Researcher: A tryptophan sits among acidic residues on a helical stretch of our target, a bacterial DUF433 domain-containing protein. The binder is an antibody Fv, with heavy (HC) and light (LC) chains each numbered sequentially.

Target: MHNNKILYNGLKIERTDHPHIVRVSGVGGGEPIIMGTRIMVRTIIEQYQMGSSVEEILWDYPNLTSAQVHDALSYYHDHKAEMDAILAQATYEYWQPVILQLGTHHAKTVSQ

Starting design: VH: QVQLQESGPGLVKPSQTLSLTCTVSAYSSLRGVRDNWIRQHPGKGLEWIGYIRKYGYTNYNPSLKSRVTISRDTSKNQFSLKLSSVTAADTAVYYCARETFRKGFDSWGQGTTLTVSS VL: DIQMTQSPSSLSASVGDRVTITCRASQNVTNHLAWYQQKPGKVPKPLIYSATKLESGVPSRFSGSGSGTDFTLTISSLQPEDVATYFCHQDTSNSQTFGAGTKLELK

Modeller: That tryptophan is target W59, with E55, E56 and D60 nearby. Every structure and binding effect here is computed, not measured.

Researcher: One variant combines HC R31Y, R53K, Y55F and R102L. Originally, R31 engages target S52 and E56, R53 contacts D60 and Y61, Y55 rests on Q112, and R102 pairs with E55. How well does it bind?

Modeller: Probably less well than the start. No reliable pose emerges. Removing the salt bridges to the target's glutamates could be responsible, but no replacement can be singled out.

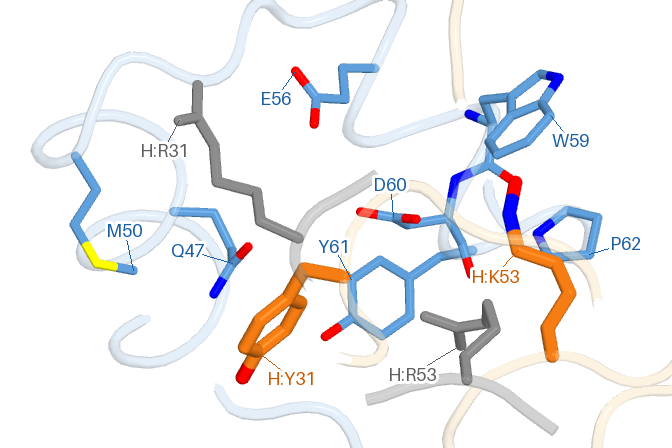
HC R31Y and R53K near target E56, D60 and Y61, with old side chains gray, new ones orange and target residues blue. Here and below, any dashes link polar atoms that lie close in one sampled model; the description keeps to bonds found in a majority of the models.

Researcher: HC E99, in CDR-H3, lies against target W59. How would you rate E99K?

Modeller: Harmful to binding, most likely. The complex becomes uncertain. Although the site is acidic, this spot beside the tryptophan may not accommodate a long, positive side chain.

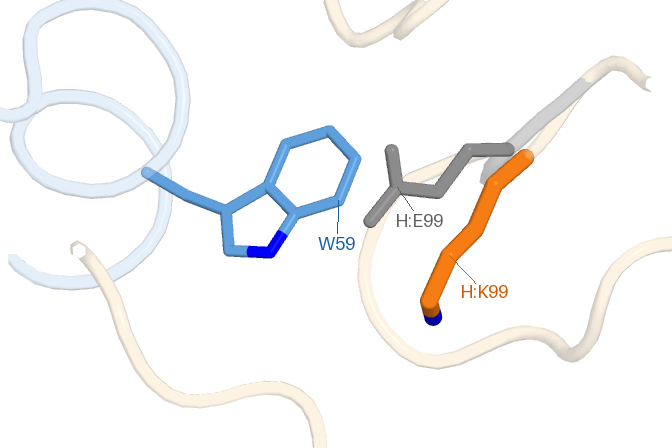
HC E99K beside target W59.

Researcher: HC K54, in CDR-H2, has no lasting contact with the target. Is K54R an improvement or a regression?

Modeller: Neither; predicted binding is on par, so we keep the starting design. The arginine only grazes target M50, and preserving the charge at the interface's edge presumably changes little.

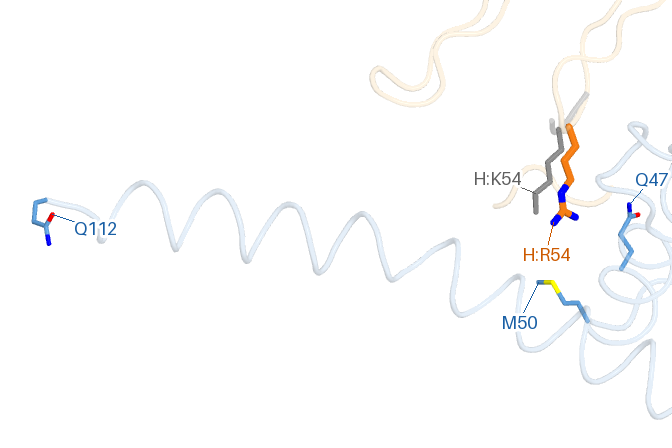
HC K54R with target Q47, M50 and Q112.

Researcher: HC Y57, in the same loop, hydrogen-bonds to target N63. Does Y57I compromise binding?

Modeller: No, it is predicted to roughly match the start, which stays our reference. Isoleucine finds no stable contact, so the tyrosine's hydrogen bond seems dispensable.

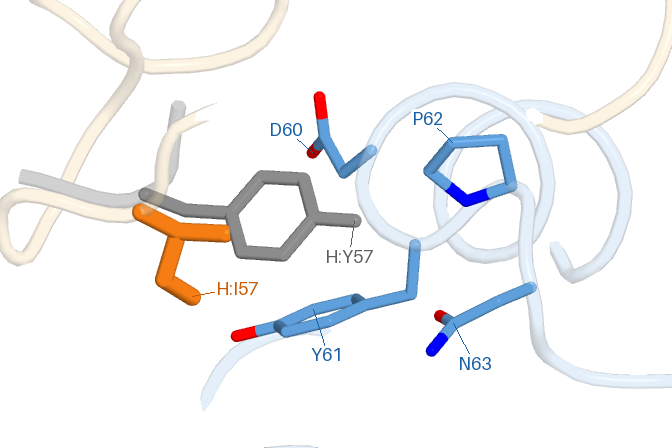
HC Y57I near target Y61, P62 and N63.

Researcher: Take HC R53N, Y57I and R102K with LC E55Q. The old HC residues contact target D60 and Y61, N63, and E55, respectively, while LC E55 has no consistent partner. How would you categorise this variant?

Modeller: Strongly affinity-enhancing, by prediction, and it becomes the best design so far. HC N53 keeps the hydrogen bond to the target's D60 backbone, I57 now meets Y61, and K102 keeps the salt bridge to E55. HC Y55 gains a hydrogen bond to target Q47 and settles against D60 and Y61, while HC R31 loses its bond to S52. LC Q55 stays out of contact. Smaller side chains may let CDR-H2 fit more closely, but no single replacement earns the credit.

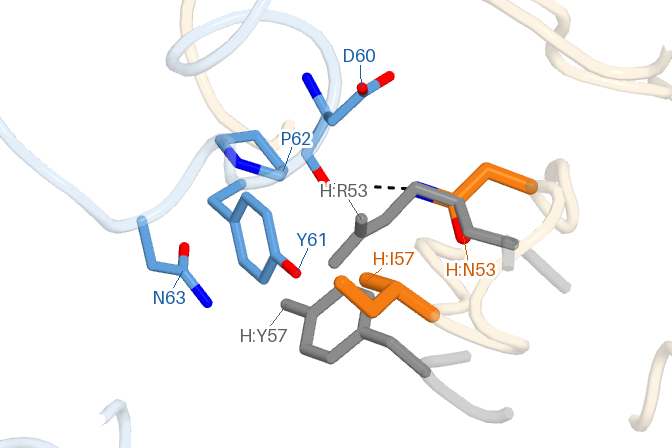
HC R53N and Y57I with target D60, Y61, P62 and N63.

Researcher: On that design, consider HC V33R and Y51R with LC D91N and S93Y. V33 and D91 brush target W59, while Y51 and S93 brush P62. How does it bind?

Modeller: Probably less well than before. All the new residues remain in marginal contact, with HC R33 also reaching target D60 and LC Y93 reaching L58. The added bulk and charge seem to buy little, though the contacts don't explain the decline.

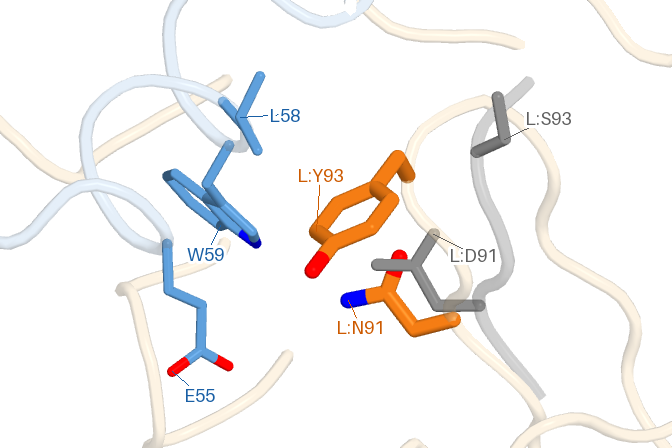
LC S93Y and D91N near target E55, L58 and W59, with the old binder laid onto the new pose.

Researcher: HC R34, in CDR-H1, lies against target W59 and hydrogen-bonds to its backbone. What is your rating for R34Q?

Modeller: Very harmful to binding, most likely. No dependable pose remains. Arginine can lay its long side chain along an aromatic ring while donating a hydrogen bond, and the shorter, neutral glutamine probably cannot do both here.

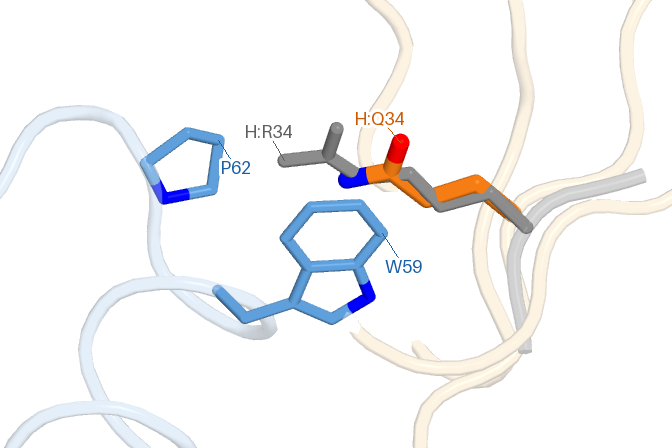
HC R34Q with target W59 and P62.

Researcher: HC F101, in CDR-H3, nestles against target E55, E56 and W59. Is F101D a step forward or back?

Modeller: A large step back in predicted binding, with the binder's placement left unresolved. Aspartate removes a broad nonpolar surface and brings negative charge toward the glutamates, and both probably hurt.

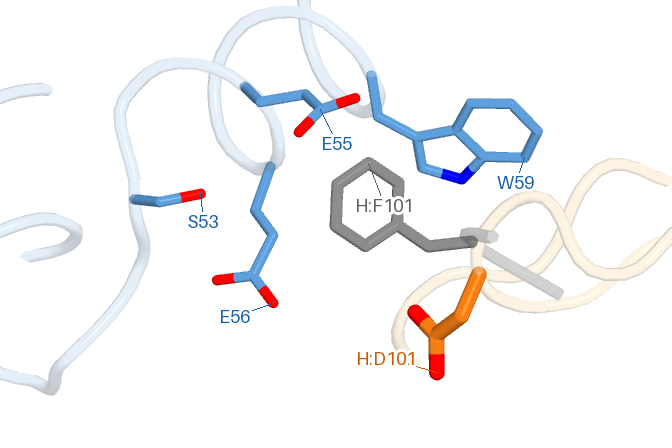
HC F101D with target S53, E55, E56 and W59.

Researcher: Return to HC E99, resting on target W59. Does E99Q compromise binding?

Modeller: No, it is a predicted improvement, and we carry it forward. Glutamine still rests on W59, and the backbone of HC G32 gains a hydrogen bond to that tryptophan. It likely preserves glutamate's shape while shedding a charge unsuited to an acidic site. Since lysine fared worse than glutamate, neutrality and fit seem to matter more than opposite charge.

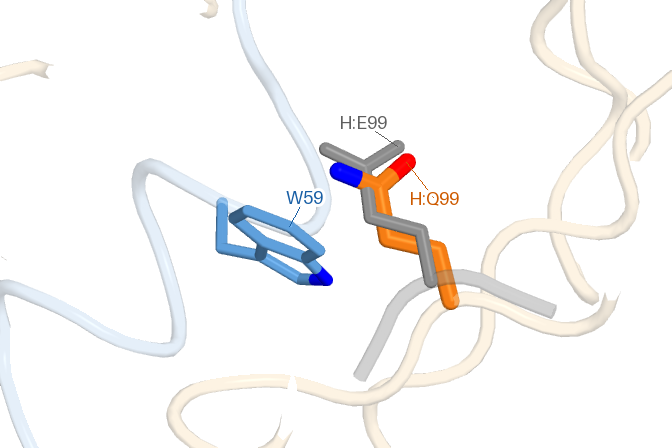
HC E99Q beside target W59.

Researcher: Where would you class HC R34S, replacing the arginine that contacts both target W59 and its backbone?

Modeller: As sharply affinity-reducing in the prediction. Serine only skims W59, and the HC G32 hydrogen bond disappears. LC D91 gains a hydrogen bond to the tryptophan, apparently without compensating. As with glutamine, arginine's reach and charge are probably missed.

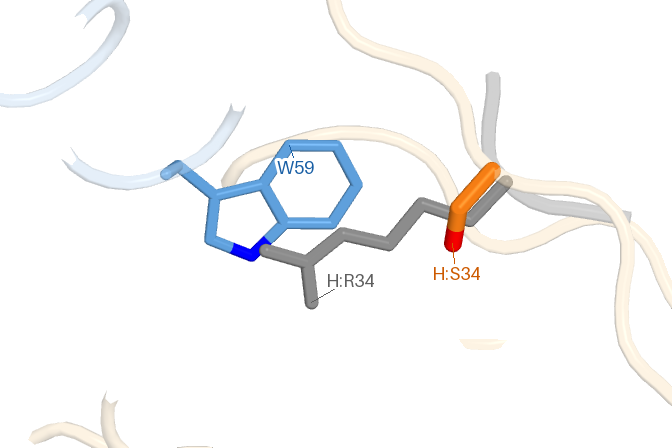
HC R34S near target W59, with the old binder laid onto the new pose.

Researcher: Now combine HC R31T, R34L, Y55K and K102Y. In the best design so far, R31 engages target S52 and E56, R34 holds W59, Y55 contacts Q47, D60 and Y61, and K102 pairs with E55. How does binding fare?

Modeller: Probably far worse, and no credible pose is found. Losing HC R34 might suffice, judging by its single replacements, but the salt-bridging residues go too, so the blame cannot be divided.

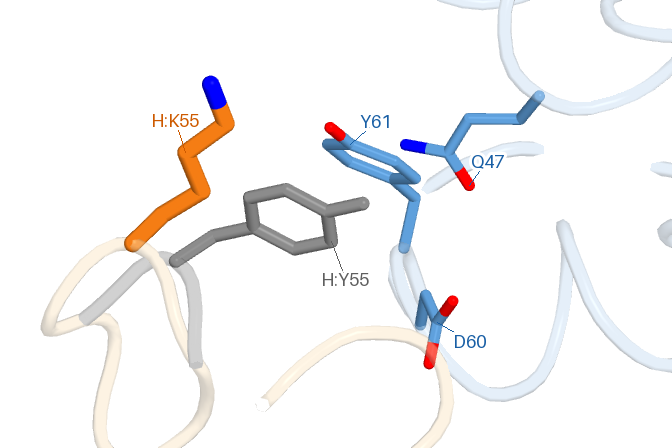
HC Y55K near target Q47, D60 and Y61, with the variant laid onto the earlier design's pose.

Researcher: How do you rate HC K102N alone, given the lysine's salt bridge to target E55?

Modeller: Most likely harmful to binding. Asparagine makes no persistent contact. This suggests the position needs a long, positive side chain, as both arginine and lysine reach that glutamate.

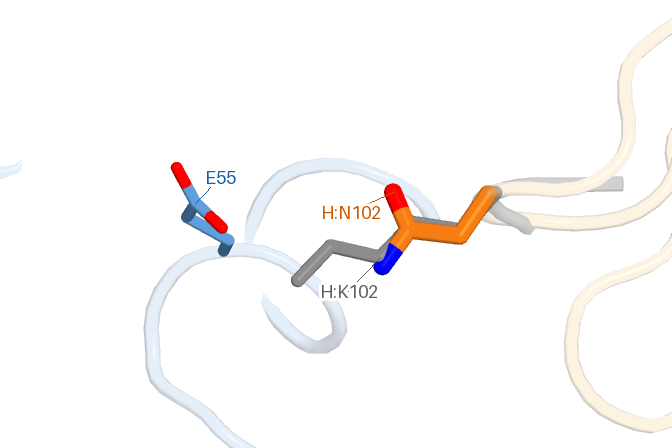
HC K102N with target E55.

Researcher: HC Y51 has only a glancing contact with target P62. Is Y51L an improvement or a regression?

Modeller: A large predicted regression. Leucine loses that contact, and the HC G32 hydrogen bond to target W59 also goes. So faint a contact hardly explains the drop; the tyrosine may instead support the surrounding binder loops.

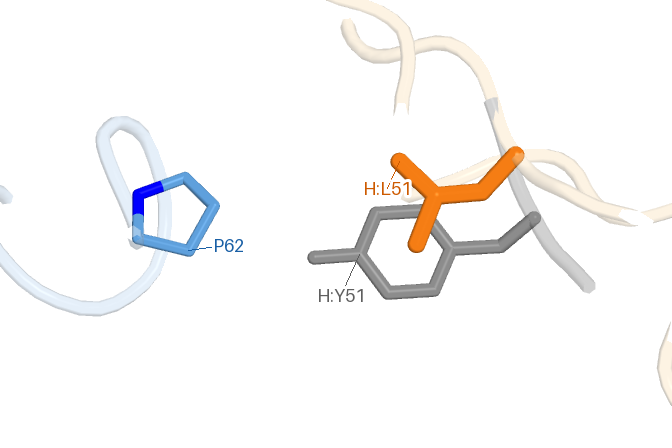
HC Y51L near target P62.

Researcher: HC Y55 hydrogen-bonds to target Q47 and leans on D60 and Y61. Does Y55P weaken binding?

Modeller: No, predicted binding improves, making this the best design so far. Proline gives up the bond to Q47 but still sits against D60 and Y61, and HC R31 adds packing against target E56. Proline's ring restricts the backbone, so it may steady CDR-H2 in a suitable shape.

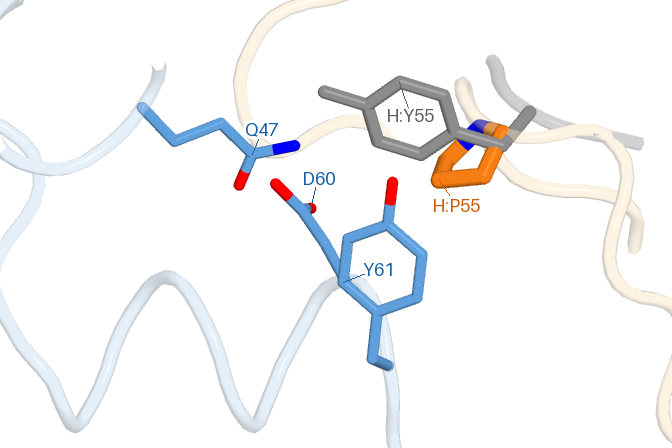
HC Y55P with target Q47, D60 and Y61.

Researcher: Consider HC R31F, G32P and N53V with LC D91R. R31 now engages target E56 and the G51 backbone, G32 hydrogen-bonds to W59, N53 to the D60 backbone, and D91 grazes W59. Which category is this?

Modeller: Predicted to be strongly affinity-reducing, with no trustworthy pose. Phenylalanine cannot form a salt bridge, valine's side chain cannot hydrogen-bond, and proline may distort CDR-H1. Any of these, or the new LC arginine, could contribute.

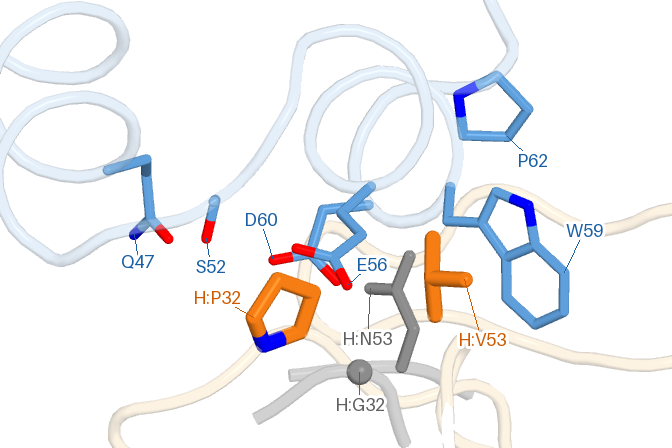
HC G32P and N53V near target E56, W59, D60 and P62.

Researcher: Which design comes out best overall?

Modeller: The one carrying HC R53N, Y55P, Y57I, E99Q and R102K with LC E55Q. Its modelled interface is confident, and its predicted binding is far better than the start's.

Its sequence: VH: QVQLQESGPGLVKPSQTLSLTCTVSAYSSLRGVRDNWIRQHPGKGLEWIGYINKPGITNYNPSLKSRVTISRDTSKNQFSLKLSSVTAADTAVYYCARQTFKKGFDSWGQGTTLTVSS VL: DIQMTQSPSSLSASVGDRVTITCRASQNVTNHLAWYQQKPGKVPKPLIYSATKLQSGVPSRFSGSGSGTDFTLTISSLQPEDVATYFCHQDTSNSQTFGAGTKLELK

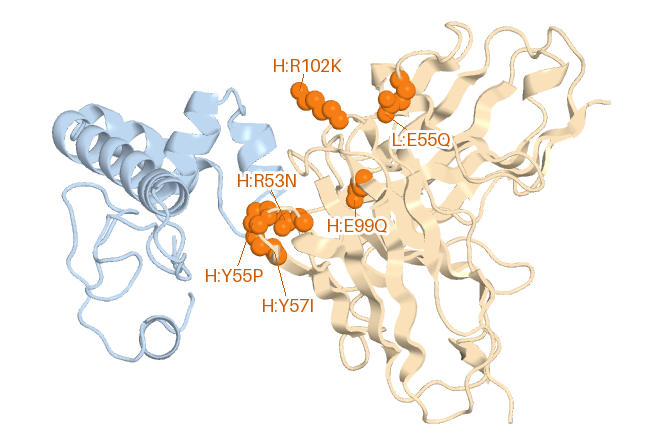
The whole final complex, with the target pale blue, the binder pale orange and side chains that differ from the start as orange spheres.

Researcher: What does this target want from a binder?

Modeller: The predictions favor surrounding target W59 with arginine at HC 34, an aromatic ring at HC 101 and neutral glutamine at HC 99, alongside a backbone hydrogen bond from HC G32. Long, positive side chains suit the target's glutamates: HC K102 for E55 and, though never tested alone, HC R31 for E56. Along target D60 and Y61, they favor a compact CDR-H2 with N53, P55 and I57, while LC S93 meets P62.

They argue against shortening HC R34, placing acid at HC 101, putting lysine at HC 99 or removing the charge at HC 102. They also favor keeping HC Y51, despite how little of the target it touches.